# Nanobody recognition of a PIN domain-containing protein

The target was a PIN domain-containing protein from Maricaulaceae.

Target sequence: MRLLCDTHSYVWYVTEDSSLSPAARAAIDAGDPVVSLATVWEIAIKVGSKNPPIMASVLERIRSKGLADGFALAGIGMEDVVLAGLMPLHHRDPFDRLLIAQAKNGEMPIVSSDRAFDAYGVERIW

Starting nanobody, numbered sequentially along the chain: DVQLVESGGGSVQAGGSLRLSCAASGKLSRSYIMGWFRQAPGKEREGVAAGDTFYGDTYYADSVKGRFTVSLDNAENTVYLQMNSLKPEDTALYYCAAGRSGRSGQLLEGNYKYWGQGTQVTVSS

A model of the two together, with the target as the first chain:
Amino acid sequence: MRLLCDTHSYVWYVTEDSSLSPAARAAIDAGDPVVSLATVWEIAIKVGSKNPPIMASVLERIRSKGLADGFALAGIGMEDVVLAGLMPLHHRDPFDRLLIAQAKNGEMPIVSSDRAFDAYGVERIW
Amino acid sequence: DVQLVESGGGSVQAGGSLRLSCAASGKLSRSYIMGWFRQAPGKEREGVAAGDTFYGDTYYADSVKGRFTVSLDNAENTVYLQMNSLKPEDTALYYCAAGRSGRSGQLLEGNYKYWGQGTQVTVSS
Repeated sequence: MRLLCDTHSYVWYVTEDSSLSPAARAAIDAGDPVVSLATVWEIAIKVGSKNPPIMASVLERIRSKGLADGFALAGIGMEDVVLAGLMPLHHRDPFDRLLIAQAKNGEMPIVSSDRAFDAYGVERIW
Repeated sequence: DVQLVESGGGSVQAGGSLRLSCAASGKLSRSYIMGWFRQAPGKEREGVAAGDTFYGDTYYADSVKGRFTVSLDNAENTVYLQMNSLKPEDTALYYCAAGRSGRSGQLLEGNYKYWGQGTQVTVSS
């Protein structure tokens, strides 16, 4: 089953960070995990501004080794950006709204600790 | 298995400065948020300032913006709160806290799992 990782879940998975719940890690290991170009873009933005060490290390890994084993990259379509722009502002972060739109359009659950995603009717794994 | 120990509290006159520190024992993930909360007598505990190691961002309550600065020392797993231009209303018991990084609620105590014992700050007029 395809499952879309939010930015925290992707970074926590690839860095083996204990902040990722055991259930979320098990779901990623057992399924077909997907990471969005929106997440890669957000990581690059943060590296280019505050350069936090955890995101710097993840970006270096992406550039040198690609995504983690088993991850597919989801591009961003016109229908994703339009839906993200038009959806209610229950979640104020535009990156997360784009992920929600991609999950809805791709009929995927989202791996995320953020309960605000529940307001949009996407299935959330945590 | 993360323990937080605050230090640096004390008494100062209005307009003075104090620097609080909080050392974490155990392994503190670089993806955690660390913050400072305060509780004045008879009041609810409120968020003061926080630093997020996942995003690299800092957050402040409106009442302390421009006067307080939070910083993190990743090498020593220590968070600091530099408090300048102190006012009597800053008198409170100050707590260090640590929790999981998130998009929002950085100054909401319910998002923090680990707590220190608190250090008293008293500002006299």

Every structure and outcome here reflects a computational prediction of the interface, and none was measured in a laboratory.

## Round 1: D57E

With D57E in the binder's CDR2, predicted affinity fell. Aspartate had formed a salt bridge with target K46. The longer glutamate kept that bridge and also lay against target K50, so the contacts did not explain the decline. The starting design remained the current lead.

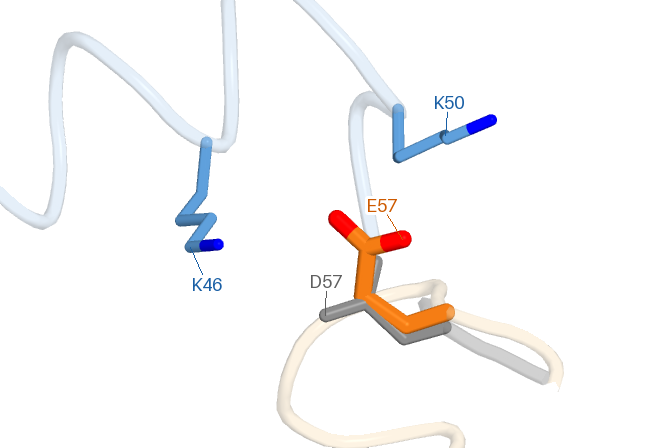
D57E beside target K46 and K50, with the old side chain gray, the new one orange and target residues blue. Each close-up shows one of several predicted models, with close polar atoms joined by dashes; the text goes by what most predictions agree on, which may be fewer bonds.

## Round 2: F54P

The CDR2 substitution F54P was strongly disfavored by the calculation and was dropped. Phenylalanine had nestled among target T7, H8, V11, I54 and M55, whereas the variant could not be placed reliably. Proline probably left this largely nonpolar patch unfilled, and may also have strained the loop.

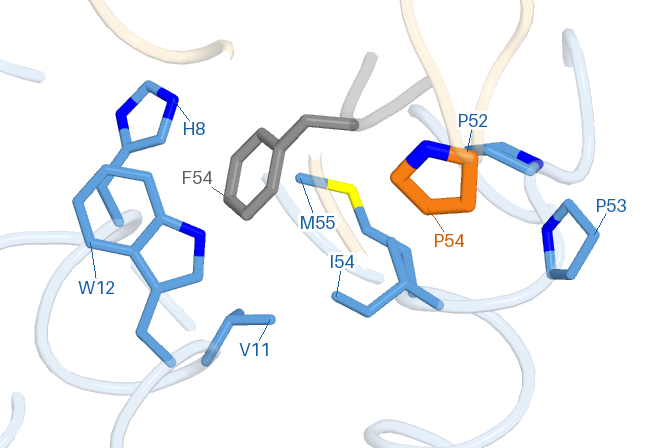
F54P laid onto the earlier pose, near target H8, V11, W12, I54 and M55.

## Round 3: R30K/S101P

Predicted affinity rose with R30K/S101P, which became the current lead. In CDR1, arginine had only grazed target P53 and I54; lysine instead hydrogen-bonded to the backbone of target T15 and rested against D17. In CDR3, proline traded serine's hydrogen bond to target H8 for contact with W12, whose flat indole suits a nonpolar ring. Binder F54 also gained contact with W12. Neither substitution was tested alone, so the credit could not be divided.

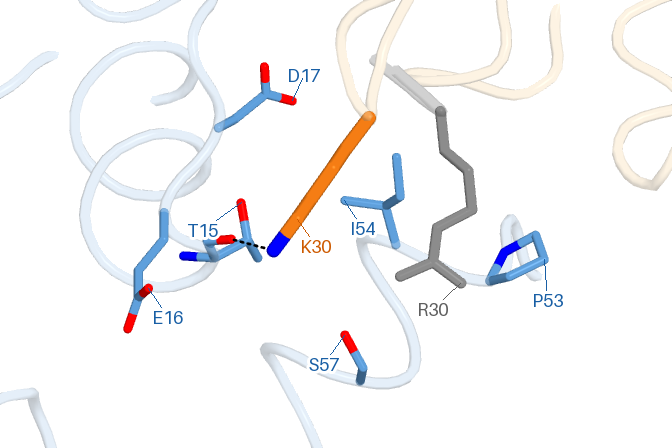
R30K with target T15, E16, D17, P53 and I54.

## Round 4: S29L

S29L, in CDR1, made predicted binding much weaker and was discarded. In the current lead, serine hydrogen-bonded to target S19; with leucine, no dependable complex emerged. A bulky side chain lacking a hydroxyl was probably a poor match for this polar target loop.

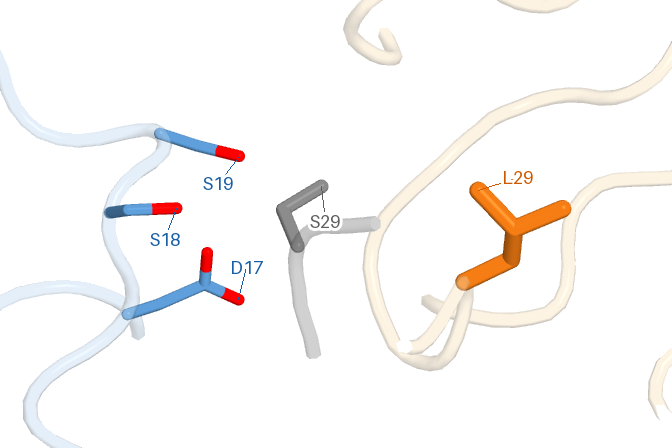
S29L superimposed on the earlier pose, beside target D17, S18 and S19.

## Round 5: R103K

The CDR3 substitution R103K left predicted affinity essentially unchanged, and arginine was retained. Lysine preserved the salt bridges to target E42, D93 and D96, while its close packing shifted from H91, D93 and D96 to H8 and D93. This acidic cluster appeared to accept either long, positively charged side chain.

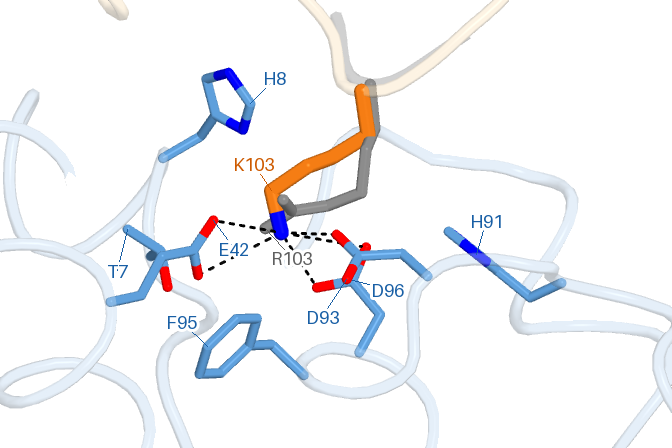
R103K among target H8, E42, H91, D93 and D96.

## Round 6: F54N

Predicted affinity fell sharply with F54N, so the current lead stood. The ring had contacted target T7, H8, V11, W12 and M55, and without it the binding mode was uncertain. Asparagine lacks proline's backbone constraint, which suggested that the shared problem was the loss of a large hydrophobic surface.

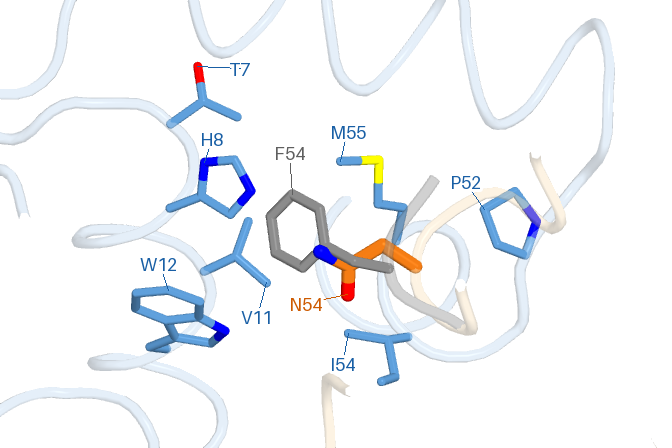
F54N laid onto the earlier pose, near target T7, H8, V11, W12 and M55.

## Round 7: Y55P/G56R

The calculation strongly disfavored Y55P/G56R in CDR2, and both were set aside. Tyrosine had hydrogen-bonded to target H8 and lain against H8, K46 and M55, while glycine just brushed K50 and P52. The variant had no trustworthy placement. Removing the aromatic ring, stiffening the loop or bringing arginine near the target's lysines could each have contributed.

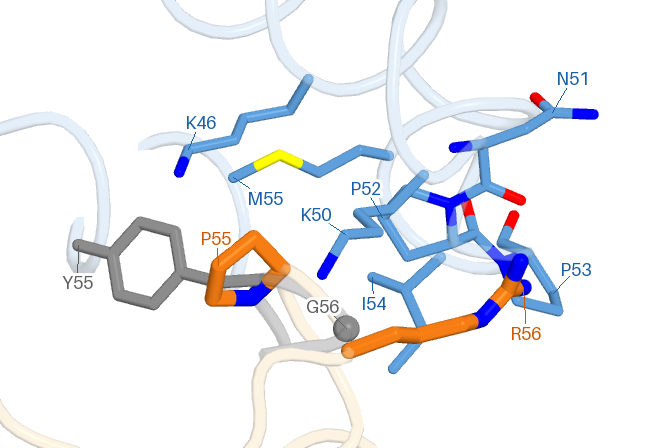
Y55P/G56R overlaid on the earlier pose, with target K46, K50, P52 and M55.

## Round 8: P101V

Predicted binding was far weaker with P101V, and proline stayed. Proline had sat against target W12, but valine made only glancing contact with H8 and W12. Nonpolar character alone was evidently insufficient. The branched valine may have fitted the loop poorly, offering neither proline's ring contact nor the original serine's hydrogen bond.

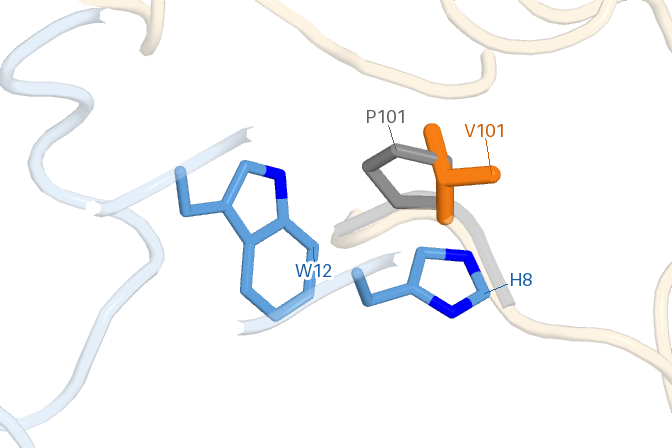
P101V next to target H8 and W12.

## Round 9: F54L/R103L

F54L/R103L brought a steep fall in predicted affinity and was not kept. The pair removed the aromatic ring from the patch around target V11 and W12, along with the charge that bridged E42, D93 and D96. No reliable arrangement was found. Leucine cannot compensate clustered carboxylates and covers less area than phenylalanine, but the two effects were not separated.

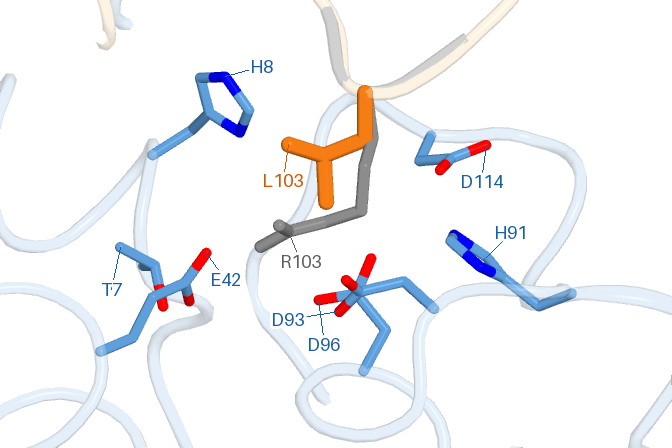
R103L laid onto the earlier pose, near target E42, H91, D93 and D96.

## Round 10: Y55F

Y55F was favored by the calculation and joined the current lead. Removing the hydroxyl cost the hydrogen bond to target H8, yet the ring kept its contacts with H8, K46 and M55 and reached T7 and E42. The backbone of binder G56 also gained a hydrogen bond to target K50. The plain ring may have settled more closely into the site, outweighing the lost bond.

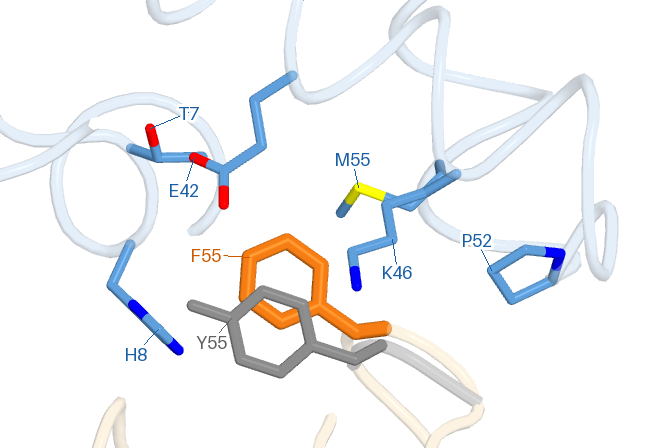
Y55F among target T7, H8, E42, K46 and M55.

## Round 11: D52E/R103K/S104N

Predicted binding was stronger with D52E/R103K/S104N, and all three were carried forward. CDR2 position 52 had no persistent target contact before or after. Lysine maintained the salt bridges to target E42, D93 and D96, touching H8 in place of H91. In CDR3, S104 had lacked a steady partner, whereas asparagine hydrogen-bonded to target D114. Binder F54 also picked up contact with target T7.

Since R103K alone had been neutral in an earlier design, the asparagine amide, a good donor to a carboxylate, was a plausible contributor, though its effect was not isolated.

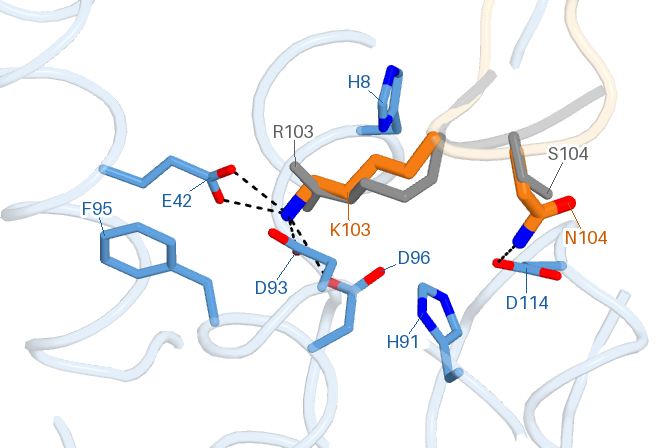
R103K/S104N with target H8, E42, D93, D96 and D114.

## Round 12: K30Q/T53I

With K30Q/T53I, predicted affinity dropped greatly, leaving the current lead unchanged. Lysine had bonded to the backbone of target T15 and leaned on D17, while T53 in CDR2 only skimmed target I54. The variant's position on the target was unresolved. Losing a positive charge beside an acidic loop may have mattered, as may the added bulk of isoleucine.

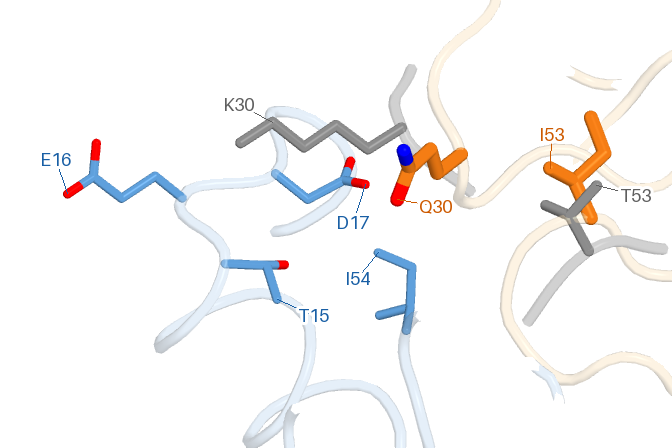
K30Q/T53I set on the earlier pose, near target T15, E16, D17 and I54.

## Round 13: F54P/D57N

F54P/D57N was heavily disfavored by the calculation and went no further. It removed both the ring beside target W12 and M55 and the charge of binder D57, which by then bridged target K46 and K50. No credible complex was predicted. F54P alone had already caused a large decline, so the cost of D57N remained unknown.

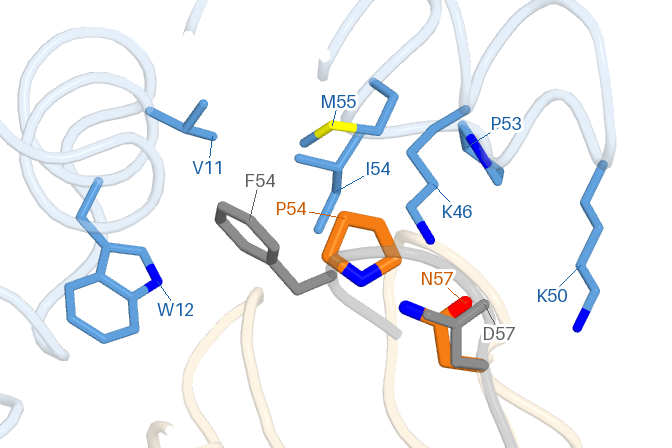
F54P/D57N laid onto the earlier pose, with target W12, K46, K50 and M55.

## Round 14: F54R/R100D/N104T

Predicted binding weakened drastically with F54R/R100D/N104T, and none was adopted. The original side chains had respectively filled the hydrophobic patch, rested against target W12 and S19 from CDR3, and hydrogen-bonded to target D114. The variant could not be positioned with confidence. A charge in the nonpolar patch was a likely liability, although shortening either CDR3 side chain could also have hurt.

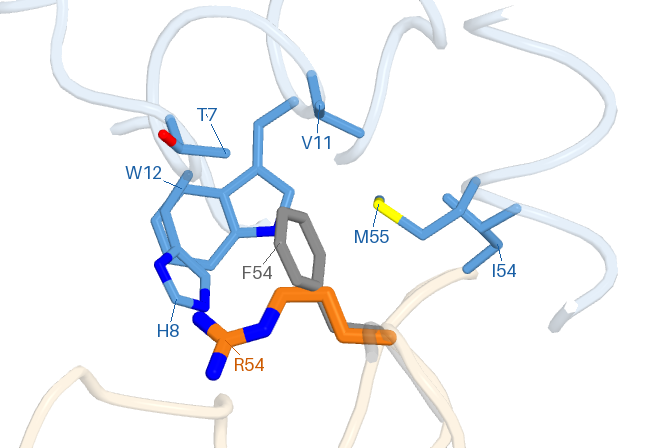
F54R superimposed on the earlier pose, among target T7, H8, V11, W12 and M55.

## Round 15: F54T/D57F/R100Y

Predicted affinity fell a long way with F54T/D57F/R100Y, and the current lead was kept. Threonine offered the hydrophobic patch little surface, phenylalanine could not form salt bridges with target K46 and K50, and tyrosine replaced the arginine beside target W12 and S19. The binding mode was again uncertain, as with every replacement of F54, but no single substitution could be blamed.

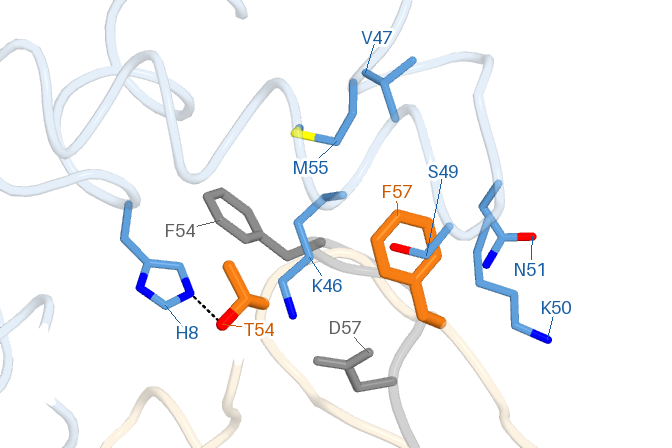
F54T/D57F with target H8, K46, K50 and M55.

## What the target asks of a binder

The best design was the round 11 lead, carrying R30K/D52E/Y55F/S101P/R103K/S104N. Its interface was confidently modelled, and its predicted binding was far stronger than that of the starting nanobody.

Final sequence: DVQLVESGGGSVQAGGSLRLSCAASGKLSKSYIMGWFRQAPGKEREGVAAGETFFGDTYYADSVKGRFTVSLDNAENTVYLQMNSLKPEDTALYYCAAGRPGKNGQLLEGNYKYWGQGTQVTVSS

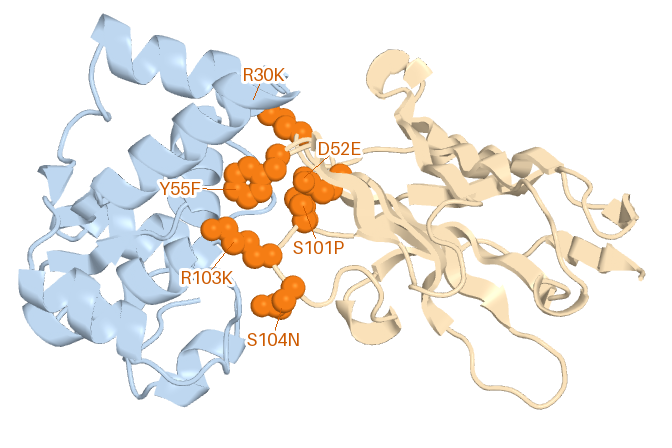
The final complex, with the target pale blue, the binder pale orange and side chains that differ from the start as orange spheres.

The predictions favored an aromatic center in CDR2, with binder F54 against target T7, H8, V11, W12 and M55, and binder F55 beside it, preferred over tyrosine. Complementary charges flanked this pair: aspartate at binder position 57 for target K46 and K50, and lysine or arginine at 103 for target E42, D93 and D96.

Around that center, the favored design engaged the target's T15 to S19 stretch through the polar side chains of binder S29, K30 and S31. Binder R100 and P101 lay against target W12, while the G56 backbone and the N104 amide hydrogen-bonded to target K50 and D114, respectively.

The calculations argued against proline or asparagine at binder position 54, leucine at 29, valine at 101 and, less strongly, glutamate at 57. They also disfavored every combination that replaced F54, removed the ring at 55 or neutralized 30, 57 or 103, although those combinations left the individual costs uncertain.